Engineer: A phenylalanine stands out among the charged helical residues of this site on condensin complex subunit 1 from Thanatephorus cucumeris. The binder is a nanobody, and both chains are numbered sequentially.

Target: MKDEVIRINVYKVICAAVKHHDHAQSAQTLIMQSVQLHEHLSEPMAEVLSILGRDYDYPQLTEAIMRELGNKTFNAQDTKTPRSFSKFLLRLTTEVPRLILTQFPLIQNHIDSESYTMRMALVEIVGLLIKEVAEDELFEKEAKRKTS

Starting nanobody: QVQLQESGGGLVQAGGSLRLSCAASGRTFSIFVMGWFRKAPGKEREFVAAIRWSDDKTYYADSVKGRFAFSRDNAKNTVYLQMNSLKPEDTAVYYCVAKVNRARPGLDEDDFDYWGQGTQVTVSS

Predicted starting complex, target first:
Amino acid sequence: MKDEVIRINVYKVICAAVKHHDHAQSAQTLIMQSVQLHEHLSEPMAEVLSILGRDYDYPQLTEAIMRELGNKTFNAQDTKTPRSFSKFLLRLTTEVPRLILTQFPLIQNHIDSESYTMRMALVEIVGLLIKEVAEDELFEKEAKRKTS
Amino acid sequence: QVQLQESGGGLVQAGGSLRLSCAASGRTFSIFVMGWFRKAPGKEREFVAAIRWSDDKTYYADSVKGRFAFSRDNAKNTVYLQMNSLKPEDTAVYYCVAKVNRARPGLDEDDFDYWGQGTQVTVSS
């Protein structure tokens, strides 16, 4: 918890390196392997990716990761890997819902996944995206009323 | 909890410019909208400008449209209010505000959850 400042600064350095040094393929591999092998890294990797997509205007890495994740298969006996990727996706959706909304077709096949965990993650993601759109539309309506 | 710290206020002649800053800290991932209100002597607090966190769309009170520009530096969790063509009527304490409660969609004073301490802007003739 008290290492949060150090963690965020490390994430910013990684994001800058990816954007300025064209290390996107290496970063994609690192993020995917980290999430697949180490569940405790699932949310930190989502946070790194969200900073890159939101704060550094580099959504291309997120798209590549979503495409790779959409091509993964999780069978019914997988327990750890789907849990890690579900945490990753849910955190990422919370952080950059508009980006995930545009990229959702890349991962939507997991609604029919053999993995219950992945199916439930996709259902929750859809719920978060619907809520985001509804809240933004209501805010826009009220904001127009007040600023017209 | 979100904490807001304003800076950049001061004294400026009419026609001049100032840039206000507001640094956000704490649970900044939860921010839905950030904004500015102002309180002039003898007047109620009034909405000045807002920025939606998801897409940086900006909203302005009619009295400041075309003169004020609201922007964001996401890497620093900081927002800026560039105030140009300042008038004596702009004299006020300016408050940075944040909305985290998405269920309250308006831009009224009561719809913002967190308030800064305020920074004084004085525009002289």

Analyst: That residue is target Phe139, surrounded by binder Phe32, Val33, Arg52, Tyr59 and Leu107. All structures and binding effects here are computed and would need experimental confirmation.

Engineer: What does Ser54Gly do in the nanobody's CDR2?

Analyst: It is predicted to be neutral, so the parent sequence stays. Serine only grazes target Arg98, Glu132 and Asp136, and glycine makes no lasting contact, suggesting that serine contributes little.

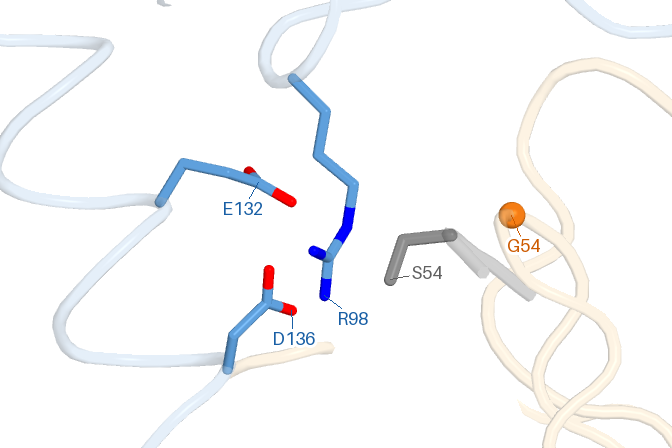
Ser54Gly near target Arg98, Glu132 and Asp136, with the old side chain gray, the new orange and target residues blue. Dashes in these pictures mark polar contacts in a single prediction; the text follows the consensus of the predictions, so the two can differ.

Engineer: And Tyr59Phe, in the same loop?

Analyst: The modelled interface holds level, and tyrosine stays. Phenylalanine loses the hydrogen bond to target Glu140 but still packs against Phe139 and Ala143, so the hydroxyl seems dispensable.

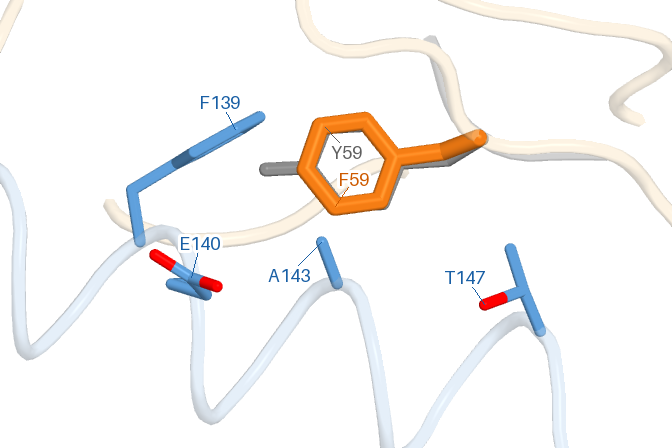
Tyr59Phe with target Phe139, Glu140, Ala143 and Thr147.

Engineer: How about Pro105Leu with Gly106Lys in CDR3?

Analyst: The pair is predicted to be deleterious. In the parent sequence, proline rests on target Leu138 and Glu142, while glycine skims Phe139 and Glu142. The variant has no reliable pose, and either mutation could be responsible.

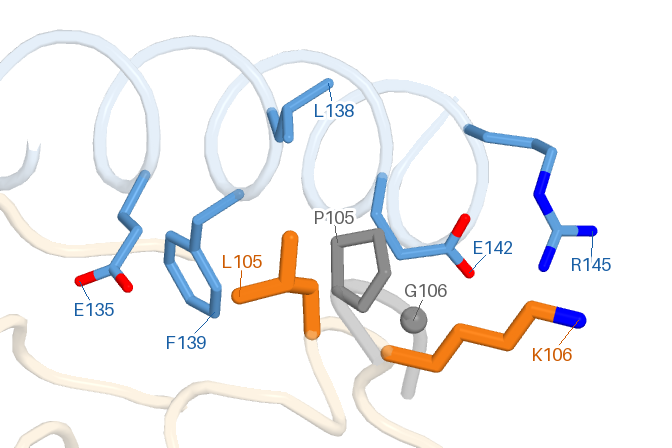
Pro105Leu and Gly106Lys with target Glu135, Leu138, Phe139, Glu142 and Arg145.

Engineer: What about Gly106Ala alone?

Analyst: The modelled interface deteriorates, again without a dependable pose. Only a methyl group is added, so I infer that the loop needs glycine's backbone freedom or has little room beside target Glu142.

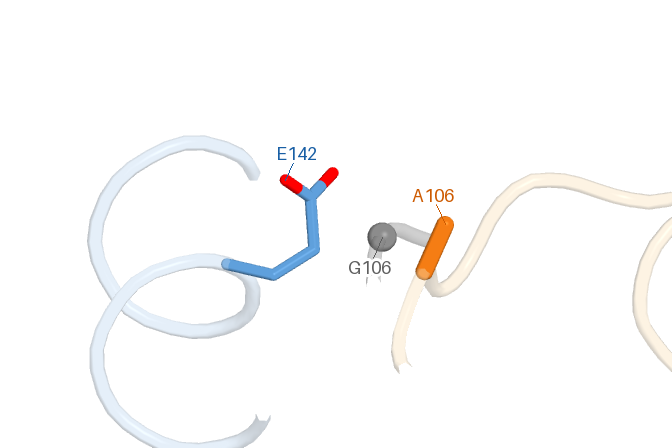
Gly106Ala beside target Glu142.

Engineer: And Gly106Pro together with Leu107Asn?

Analyst: That is predicted to be strongly deleterious. The binding pose becomes uncertain. Proline restricts the backbone, and polar asparagine replaces a leucine that covers target Phe139 and Ala143, so both may hurt.

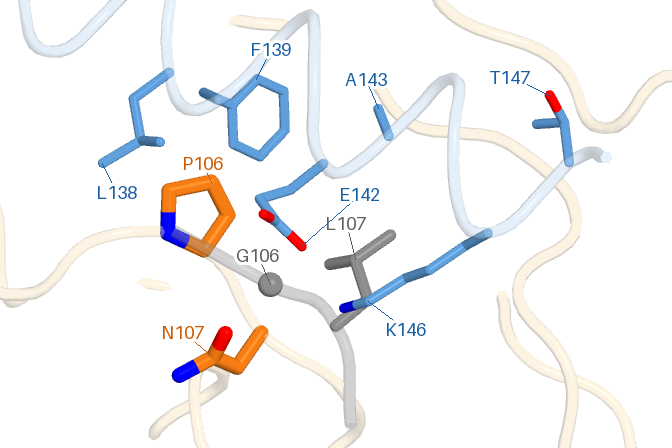
Gly106Pro and Leu107Asn with target Leu138, Phe139, Glu142, Ala143, Lys146 and Thr147.

Engineer: What happens with Ser54Asp and Pro105Leu?

Analyst: The modelled interface deteriorates, leaving no trustworthy pose. Aspartate might be repelled by target Glu132 and Asp136, or leucine might disturb proline's seat on Leu138. Neither mutation is isolated.

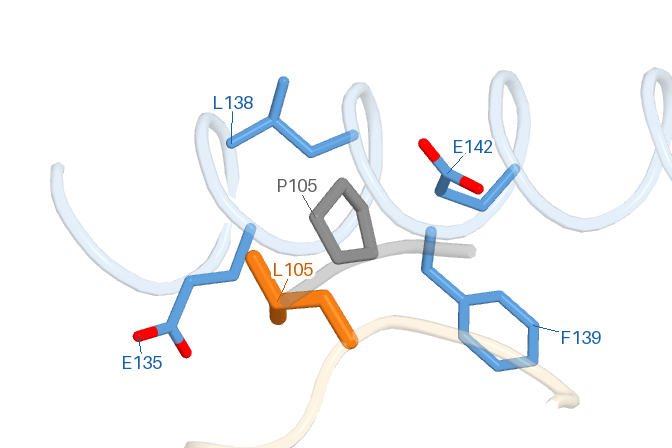
Pro105Leu with target Glu135, Leu138, Phe139 and Glu142.

Engineer: How does Phe29Gln in CDR1 fare with Ser54Tyr?

Analyst: The modelled interface improves greatly, and this becomes the parent sequence. Phenylalanine only brushes target Glu95, whereas glutamine hydrogen-bonds to Glu47, packs on Ile51 and bonds through its backbone to Arg54. Tyrosine reaches further than serine, lying against target Arg98 and Asp136 and hydrogen-bonding to the latter.

Binder Arg27 also gains salt bridges to target Glu47 and Glu95, though it nears the like-charged Arg91, and binder Arg102 loses its bridge to target Glu135. Both new side chains plausibly suit this polar surface, but the credit belongs to the pair.

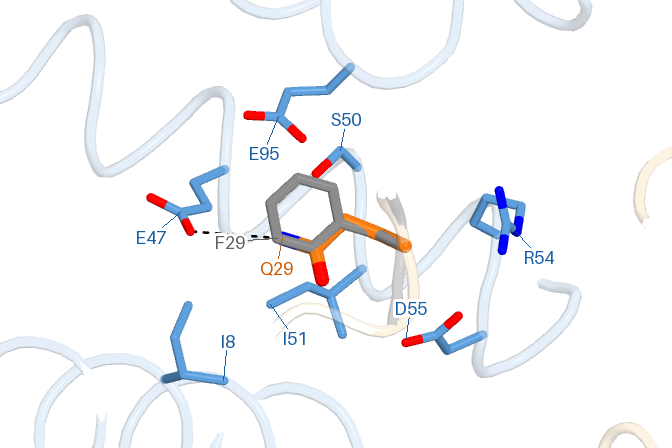
Phe29Gln, with the two designs superimposed, among target Glu47, Ser50, Ile51, Arg54, Asp55 and Glu95.

Engineer: What about Val33Tyr in CDR1 with Gly106Phe?

Analyst: A strongly deleterious effect is predicted. Valine packs on target Phe139 and glycine lies close by, so two added rings may crowd that spot. With no credible pose, this remains an inference.

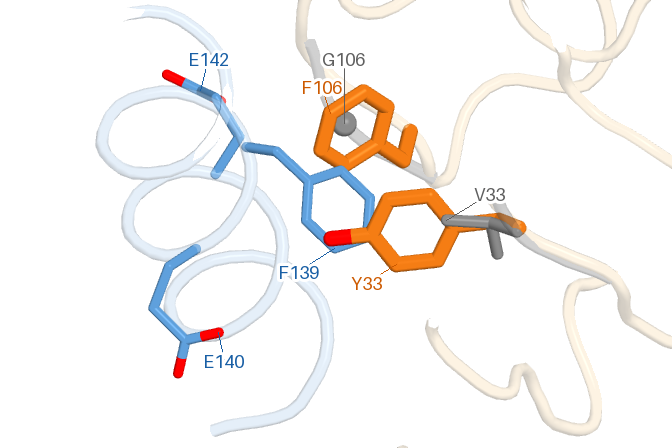
Val33Tyr and Gly106Phe, overlaid on the parent pose, with target Phe139, Glu140 and Glu142.

Engineer: And Tyr54Ala?

Analyst: The modelled interface deteriorates. Alanine still touches target Arg98 but loses both the packing and the hydrogen bond with Asp136. Binder Arg27 loses its salt bridges too, so tyrosine may help hold the wider pose.

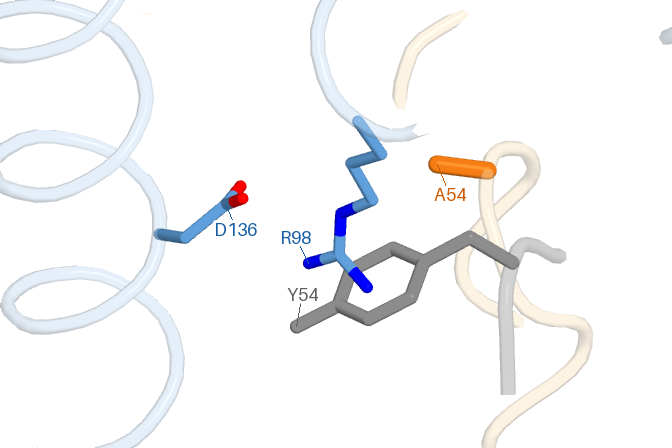
Tyr54Ala with target Arg98 and Asp136.

Engineer: What does Phe32Tyr do in CDR1?

Analyst: It is predicted to be beneficial and joins the parent sequence. The ring stays on target Phe139 while adding packing and a hydrogen bond with Asp136. Tyrosine seems well matched to a spot where an aromatic ring adjoins a carboxylate.

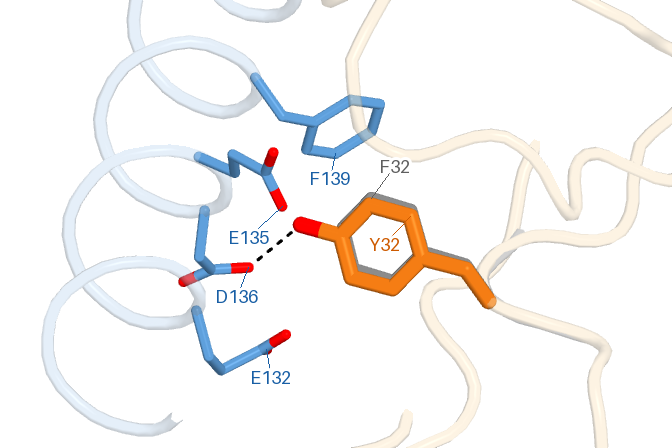
Phe32Tyr with target Glu132, Glu135, Asp136 and Phe139.

Engineer: How about Ile31Asp plus Tyr32Lys?

Analyst: The modelled interface deteriorates sharply. Isoleucine's backbone bond to target Arg54 is lost, and aspartate sits near the like-charged Glu132. Lysine keeps none of tyrosine's contacts and finds no steady partner despite the nearby acids. Repulsion and lost packing may both contribute.

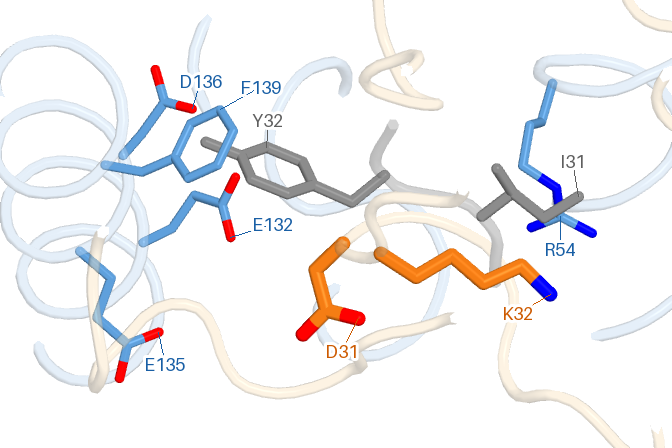
Ile31Asp and Tyr32Lys with target Arg54, Glu132, Glu135, Asp136 and Phe139.

Engineer: And Tyr54Leu?

Analyst: This mutation is predicted to be strongly deleterious. Like alanine, leucine touches target Arg98 but misses Asp136, and binder Arg27 loses its bridges. Binder Arg52 also approaches the positive target Arg98. Hydrophobic bulk apparently cannot replace a ring bearing a hydroxyl.

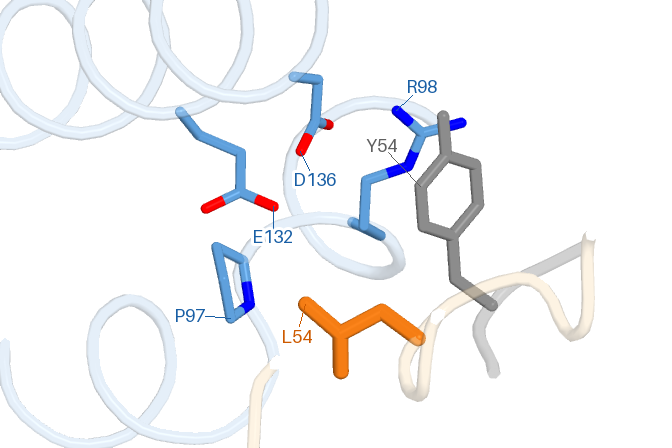
Tyr54Leu with target Pro97, Arg98, Glu132 and Asp136.

Engineer: What about Ser30Thr in CDR1 with Arg102Lys in CDR3?

Analyst: The modelled interface improves, and both mutations carry forward. Threonine, like serine, only grazes target Glu95. Lysine keeps arginine's salt bridge to target Glu132 and its packing on Glu135, and adds packing on Glu132. Binder Thr28 gains a backbone bond to target Arg54, and binder Lys57 settles against target Glu140. These modest shifts do not reveal which mutation helps.

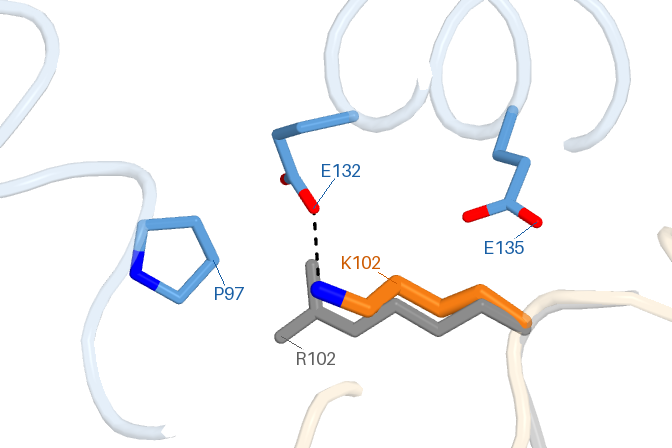
Arg102Lys with target Pro97, Glu132 and Glu135.

Engineer: And Asp56Gly in CDR2?

Analyst: The prediction is neutral, leaving the parent sequence as it is. Neither residue engages the target steadily, which probably explains the tolerance.

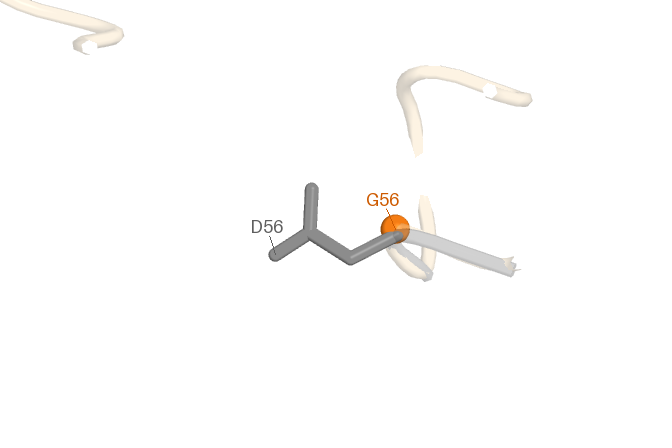
Asp56Gly, with no target residue close enough to draw.

Engineer: What happens with Gln29Phe and Lys102Arg?

Analyst: Restoring those starting residues is predicted to be strongly deleterious. By now glutamine packs on target Ser50, Ile51 and Arg54 and hydrogen-bonds to Glu95. Phenylalanine retains the backbone bond to target Arg54 but otherwise just rests on Glu95. Arginine still bridges to target Glu132, while binder Thr28 loses its bonds to target Arg54 and Asp55. The contacts point toward position 29, though the mutations are not separated.

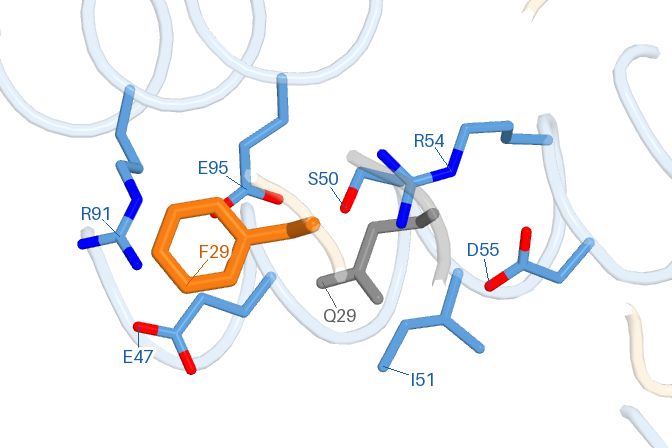
Gln29Phe with target Glu47, Ser50, Ile51, Arg54, Asp55, Arg91 and Glu95.

Engineer: How does Arg52Glu fare in CDR2?

Analyst: The modelled interface deteriorates severely. Arginine forms salt bridges with target Asp136 and Glu140. Glutamate still packs on Phe139 but brings negative charge beside Glu140, and binder Tyr32 and Tyr54 both lose their hydrogen bonds to target Asp136. The positive charge appears to organize this cluster.

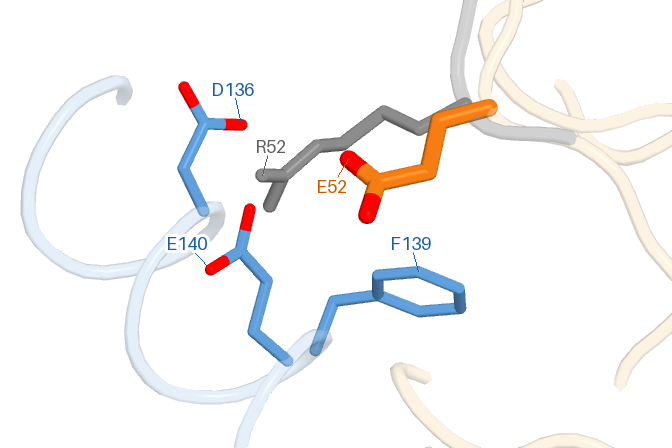
Arg52Glu with target Asp136, Phe139 and Glu140.

Engineer: And Tyr59Leu?

Analyst: A large deleterious effect is predicted, and no reliable pose emerges. Tyrosine packs on target Phe139 and Ala143 and bonds to Glu140. Since phenylalanine is tolerated in the starting design, the flat ring probably matters more than the hydroxyl.

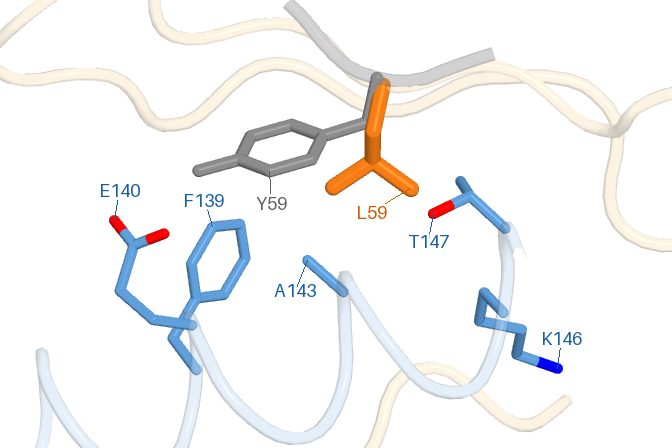
Tyr59Leu with target Phe139, Glu140, Ala143, Lys146 and Thr147.

Engineer: Which design comes out best overall?

Analyst: The one carrying Phe29Gln, Ser30Thr, Phe32Tyr, Ser54Tyr and Arg102Lys. Its modelled interface is greatly improved over the start and is predicted with confidence.

Final nanobody: QVQLQESGGGLVQAGGSLRLSCAASGRTQTIYVMGWFRKAPGKEREFVAAIRWYDDKTYYADSVKGRFAFSRDNAKNTVYLQMNSLKPEDTAVYYCVAKVNKARPGLDEDDFDYWGQGTQVTVSS

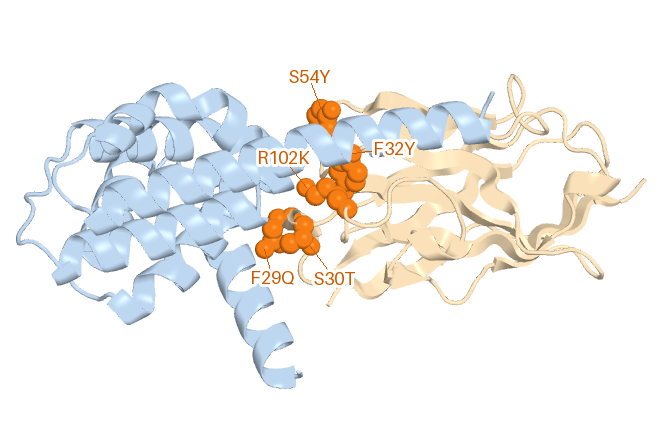
The final complex, with the target pale blue, the binder pale orange and side chains that differ from the start as orange spheres.

Engineer: So what does this target want from a binder?

Analyst: The predictions favor close packing around target Phe139, edged with partners for the neighboring acids. On the binder, that means an aromatic ring at 59, tyrosines at 32 and 54 to bond with target Asp136, and arginine at 52 to bridge Asp136 and Glu140. Binder Val33, Pro105 and Leu107 complete the packing, and a positive residue at 102 meets target Glu132.

At the patch around target Glu47, Arg54 and Glu95, the favored design uses binder Arg27, Thr28 and Gln29 for salt bridges and hydrogen bonds, although their separate contributions are unresolved.

The predictions argue against replacing binder Gly106, putting leucine at 54 or 59, shrinking Tyr54 to alanine, or facing the target's acidic patch with more negative charge.